# Mutational analysis of a minibinder against bacterial 2,3-butanediol dehydrogenase

The starting design was a strand-rich minibinder of 71 residues, modelled against a bacterial 2,3-butanediol dehydrogenase sequence that may represent only part of the enzyme.

Target sequence: MKKVALVTGAGQGIGKAIALRLVKDGFAVAIADYNDATAKAVASEINQAGGRAMAVKVDVSDRDQVFAAVEQARKTLGGFDVIVNNAGVAPSTPIESITRRLSTKSTISTSKG

Starting design: SFTVPADKGSYLPIYLDNKDVSIRLRIYFFNEKGEKVLKLEFDLPASKIPVSIIIRAREKGVFIIEIEELN

Modelled complex:
Amino acid sequence: MKKVALVTGAGQGIGKAIALRLVKDGFAVAIADYNDATAKAVASEINQAGGRAMAVKVDVSDRDQVFAAVEQARKTLGGFDVIVNNAGVAPSTPIESITRRLSTKSTISTSKG
Amino acid sequence: SFTVPADKGSYLPIYLDNKDVSIRLRIYFFNEKGEKVLKLEFDLPASKIPVSIIIRAREKGVFIIEIEELN
């Protein structure tokens, strides 16, 4: 019943680093990645270290797969509090469509540098 | 920092476009009872690929979003 997050692109790179930090902060984490093998490896690493994680194979460009991944994480980990979309592959990602009604409240952009 | 009021059960989408700088994102929640809790913190290296975050408010209050440049 604690904090639950789903991270896309979490089988490697920046997504994996975000997922590991969230676990350190007490989140159960769904490791969502198109590469099922890397997602499973990250989830196994977390679980062996005493955390809570699951792997989910997902193509983030496919809305049905994204909804299924969110539902699977909800059922297995007990809901979700945070979604981090790191896959960055397609415009109008299905994850953004889940929150579209809320997107008019705020958008935060970093400076151009 | 940015402050965003939230109703119980609402979702806040946050879009981060940190092309030229690494950042540290911190999100606090300040509830109506005066409690301030760190809800989320992680680092993002400089990237051309934007990251989006959706965070749920479990109670009525205010999100406080802080972005620190990591140079």

Nothing was measured in a laboratory: all structures were predicted, and each effect was judged by how the prediction rated the interface.

Binder strand 5 paired with the target, S52, I54 and R56 forming backbone hydrogen bonds to target N85, I83 and D81. Binder strand 4 lay against the target helix bearing I18, R21 and L22, while strands 1, 2 and 6 gathered around target I108 and T110. Each round applied script-chosen mutations to the best design so far, the incumbent, and they were carried forward only if the variant scored above it.

## Round 1: E41L, R56Y and I65V

Binder E41 formed a salt bridge with target R21, R56 paired with target D81, and I65 rested on target I108. The triple mutant scored below the incumbent. In a shifted pose, Y56 kept the backbone bond, but L41 only grazed the helix and V65 had no stable partner. Either loss could have contributed.

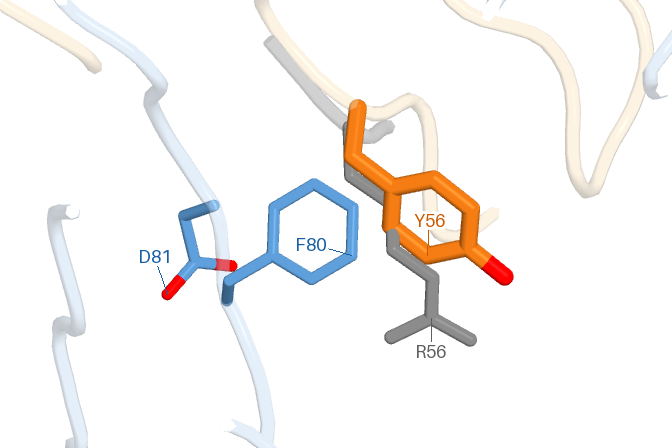
R56Y beside target F80 and D81, with the old side chain in gray, the new in orange and target residues in blue. Only one of the repeated predictions is pictured each time, with dashes for its possible hydrogen bonds; the description keeps to bonds found in a majority of the models.

## Round 2: I53R

Binder I53, in the middle of strand 5, lay against target V84. With arginine there, the design scored far below the incumbent and could not be placed reliably on the target. A long, charged side chain probably could not be accommodated on this nonpolar surface.

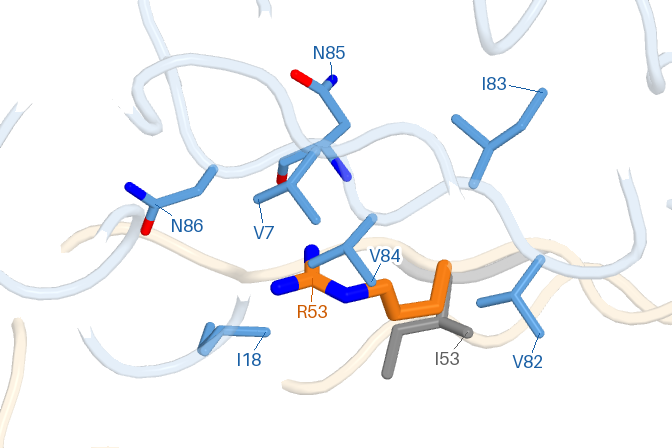
I53R, superimposed on the earlier pose, among target I18, V82 and V84.

## Round 3: K39P, E41D and I53V

Binder K39 brushed target F27, E41 bridged to target R21, and I53 touched target V84. Together the mutations scored below the incumbent. The binder moved, V53 keeping its contact and D41 its salt bridge, although D41 now sat near the like charge of target D25. That repulsion may have mattered, as may P39, which made no lasting contact and lacked the backbone hydrogen that strands use for pairing.

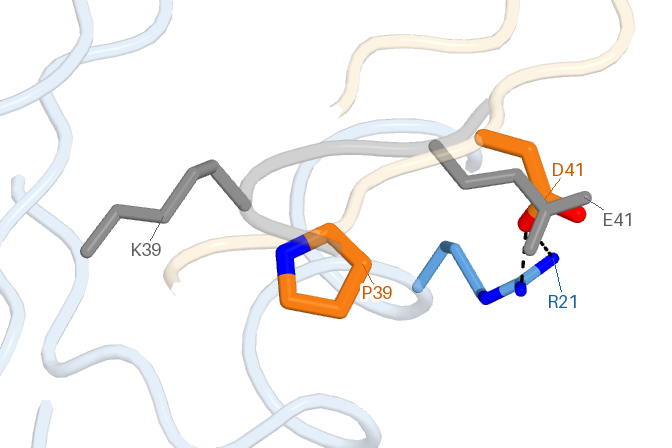
E41D and K39P, shown with target R21.

## Round 4: S52K, I54M and R56I

These three binder positions supplied the backbone bonds to target N85, I83 and D81, and I54 also leaned on target I83 and T99. The variant scored far below the incumbent, with no dependable binding mode. The new side chains may have disturbed the strand pairing, but their effects could not be separated.

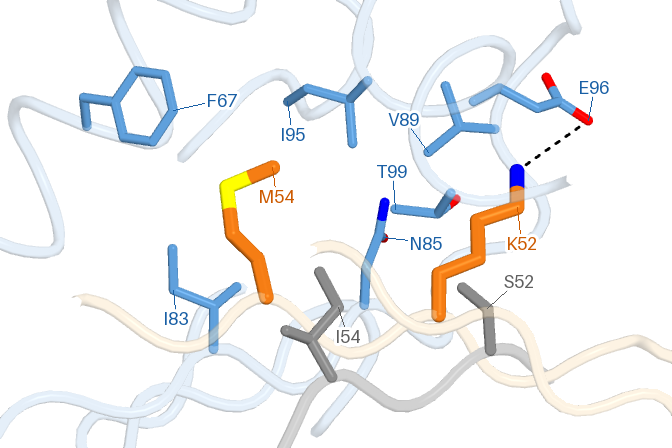
I54M and S52K near target I83, N85, I95 and T99.

## Round 5: V51S and S52Y

Binder V51 lightly touched target V84, N85 and N86, and S52 paired with that N85. Replacing both gave a design that scored far below the incumbent and whose placement was uncertain. Possible causes were the loss of a strand-favoring valine and crowding by the tyrosine.

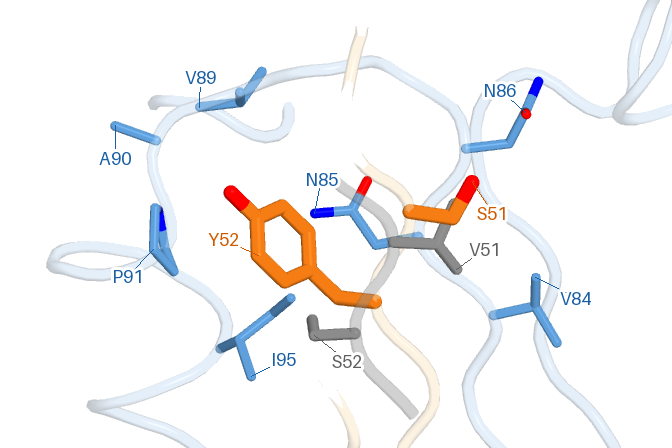
S52Y and V51S near target V84, N85, N86 and V89.

## Round 6: I65R

In binder strand 6, I65 made a hydrophobic contact with target I108. The arginine mutant scored far below the incumbent. R65 found no consistent partner, and the pose changed, separating binder L40, F42 and I54 from the target side chains V82, V84 and I83, respectively. The isoleucine therefore seemed to help position the whole binder.

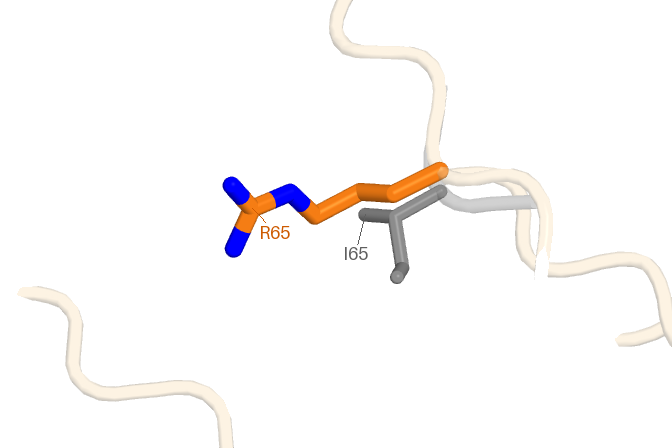
I65R, with the old binder superimposed on the new pose and no target residue near enough to draw.

## Round 7: L40M

Binder L40 sat among target L22, F27 and V82. Methionine at this position scored below the incumbent. It reached target L22 and V82 but not F27, while binder F42 exchanged target V84 for R21. Branched leucine probably fitted the patch better than the more flexible methionine.

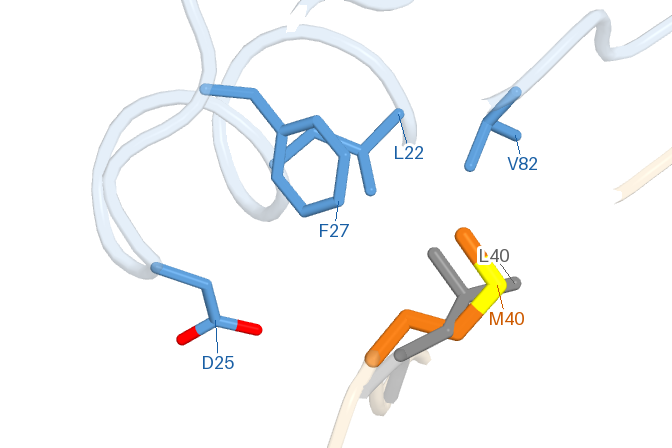
L40M with target L22, D25, F27 and V82.

## Round 8: Y11V, F42L and I53F

Binder Y11 touched target F80 and L102, F42 touched target I18 and V84, and I53 shared that V84. The combination scored below the incumbent. V11 and F53 kept the old partners, L42 met target I18 and R21, and binder L40 lost target F27 and V82. New contacts around target I108 apparently did not compensate. The bulk of F53 may have displaced strand 4, although it was not tested alone.

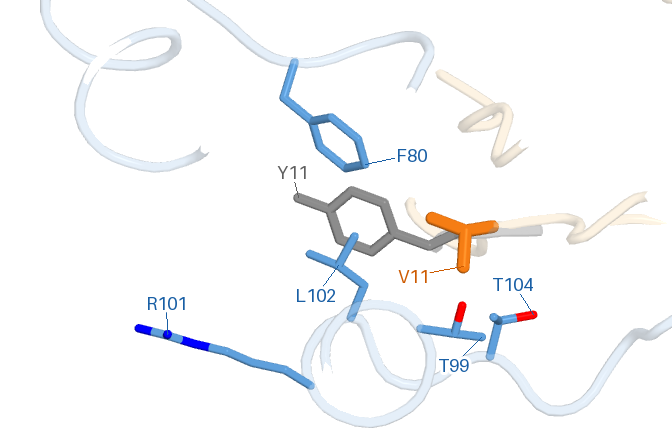
Y11V near target F80, T99 and L102.

## Round 9: N18I and E41D

Binder loop residue N18 skimmed target T110, and E41 held the salt bridge to target R21. This variant scored about level with the incumbent and was not retained. Binder I18 made no persistent contact, while D41, in an altered pose, kept the bridge and added a backbone hydrogen bond to the same arginine. The shorter acid thus appeared tolerable.

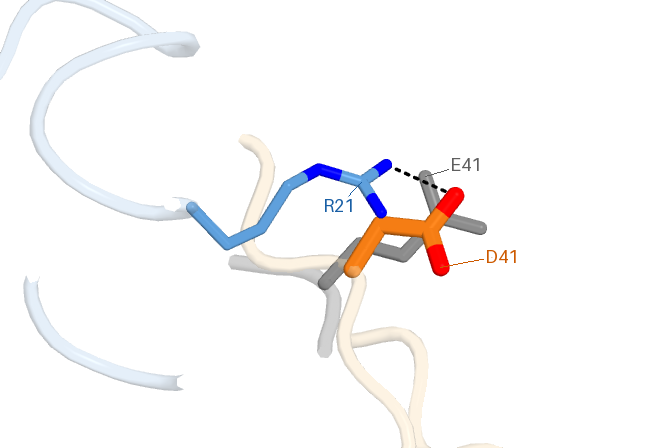
E41D beside target R21.

## Round 10: Y11I, N18F and I54V

Binder Y11 rested on target F80 and L102, N18 grazed target T110, and I54 contacted target I83 and T99. The resulting design scored below the incumbent. I11 touched target F80 and S103, and F18 had no regular partner. V54 kept its backbone bond to target I83 but no longer packed against it, suggesting that valine was too short, though the other mutations may have contributed.

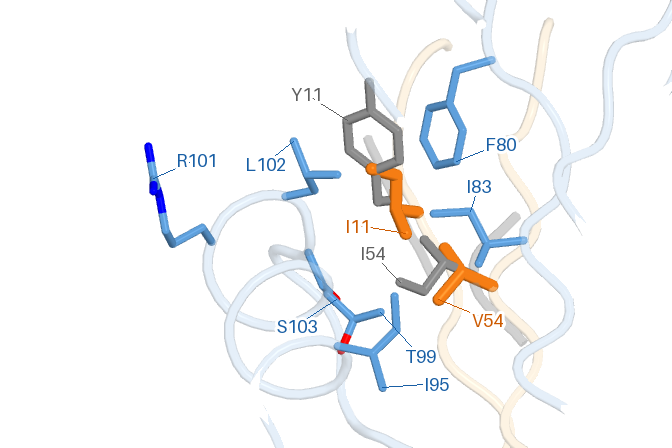
I54V and Y11I with target F80, I83, T99 and S103.

## Round 11: F42Y and R58E

Binder F42 lay on target I18 and V84, while R58 bonded to the backbone of target K2 and formed a salt bridge with target D81. The double mutant scored far below the incumbent, and no trustworthy pose emerged. Charge reversal near an aspartate and a hydroxyl in a nonpolar site were both plausible causes.

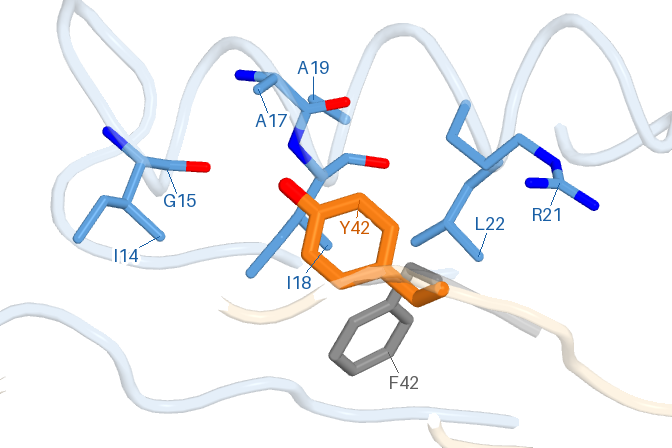
F42Y, superimposed on the earlier pose, beside target I18, R21 and L22.

## Round 12: E41N

Binder E41 both packed against target R21 and paired with its charge. Neutral asparagine scored below the incumbent, leaving only a backbone hydrogen bond to that arginine. Taken with the tolerance of aspartate in round 9, this suggested that the negative charge was what mattered.

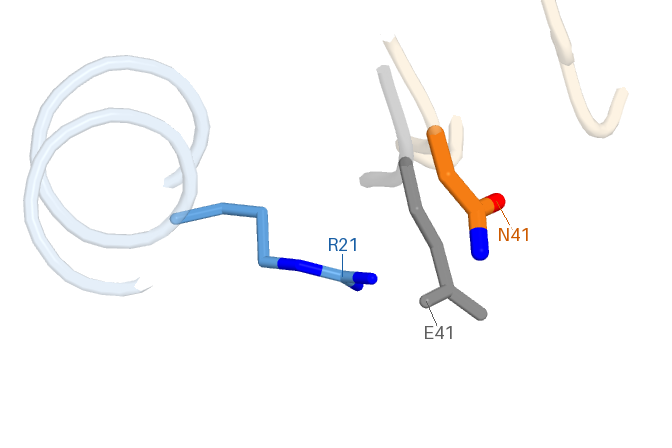
E41N beside target R21.

## Round 13: Y11L

In binder strand 2, Y11 covered target F80 and L102. The leucine variant scored above the incumbent and replaced it. L11 retained target F80 and gained no partner, so the contacts did not explain the improvement. Valine and isoleucine had been tried here only alongside other mutations, which prevented a direct comparison.

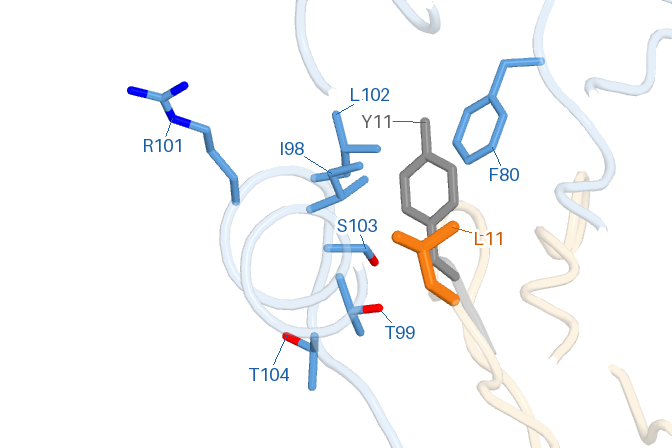
Y11L among target F80, T99 and L102.

## Round 14: L40D

In the new incumbent, binder L40 contacted target F27 and V82. With aspartate in its place, the design scored far below the incumbent and had no well-defined position on the target. Burying a carboxylate in this hydrophobic patch was probably costly.

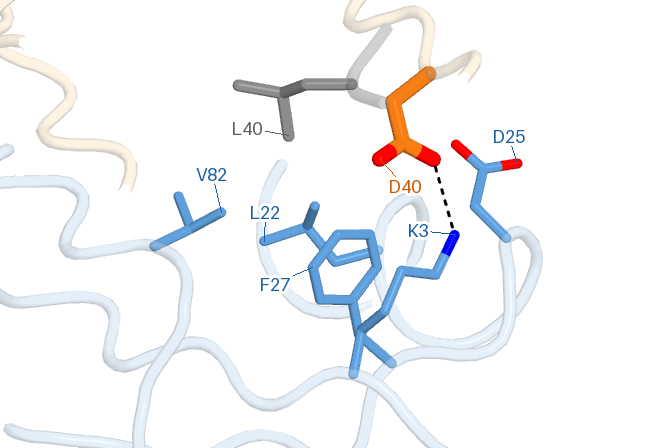
L40D with target L22, D25, F27 and V82.

## Round 15: P13N, V51I and I53V

Binder P13 rested on target T107, V51 skimmed target V84 to N86, and I53 touched target V84. This set scored above the incumbent, and all three mutations were kept. N13 formed backbone hydrogen bonds with target I108 and T110, I51 settled against target N86, and V53 preserved its contact. Removing proline plausibly freed strand 2 to pair more fully, but no variant isolated that effect.

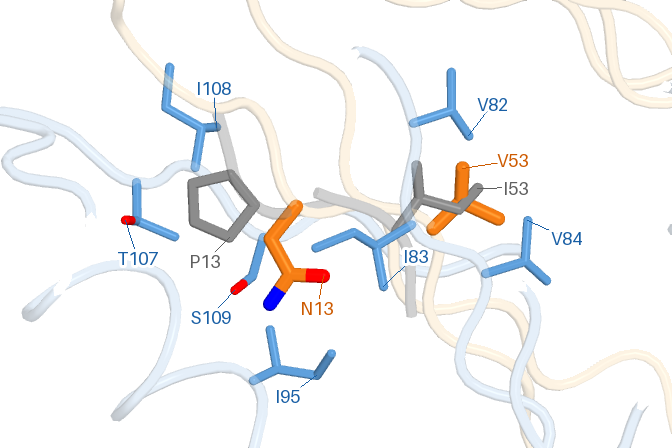
P13N and I53V with target V84, T107 and I108.

## Round 16: Y15R and F42L

Binder Y15 now paired with the backbone of target T110, and F42 still lay on target I18 and V84. Scoring above the incumbent, the double mutant took its place. The R15 backbone bonded to target I108 and T110, and L42 contacted target I18 and L22. Binder L11, V21 and I67 gained target L102, K112 and T110, respectively, although L40 lost target V82. Closer pairing along strand 2 may have helped, but neither mutation could be credited alone.

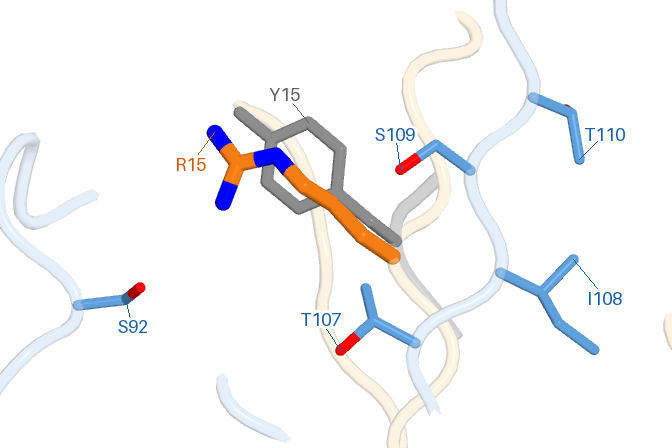
Y15R beside target T107, I108, S109 and T110.

## The final design and the target's preferences

The best design carried Y11L, P13N, Y15R, F42L, V51I and I53V. It scored far above the starting design, and its interface was predicted with confidence.

Final design: SFTVPADKGSLLNIRLDNKDVSIRLRIYFFNEKGEKVLKLELDLPASKIPISVIIRAREKGVFIIEIEELN

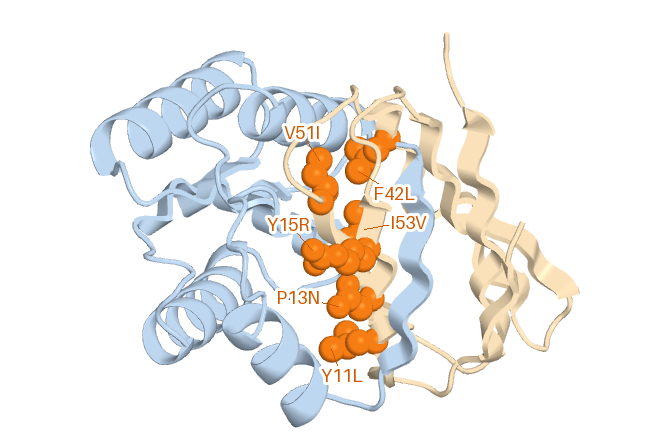
The final complex, with the target in pale blue, the binder in pale orange and the mutated side chains as orange spheres.

The predictions favored a binder that paired with two target strands: binder positions 52, 54 and 56 with target N85, I83 and D81, and positions 13, 15 and 17 with target S106 to K112. Around these pairings they favored aliphatic side chains. On the binder, these were leucine at 11 against target F80, leucine at 40 against target F27, leucine or phenylalanine at 42 against target I18, valine or isoleucine at 53 against target V84, and isoleucine at 54 and 65, although 65 made no direct contact in the final model. They also favored an acid at binder 41 facing target R21 and, less certainly, arginine at 58 facing target D81.

The changes most clearly disfavored were charges at the hydrophobic binder positions 40, 53 and 65. Larger residues at 52, proline within the interface strands, and tyrosine at 42 together with glutamate at 58 also appeared unfavorable, though that evidence came only from combined mutations.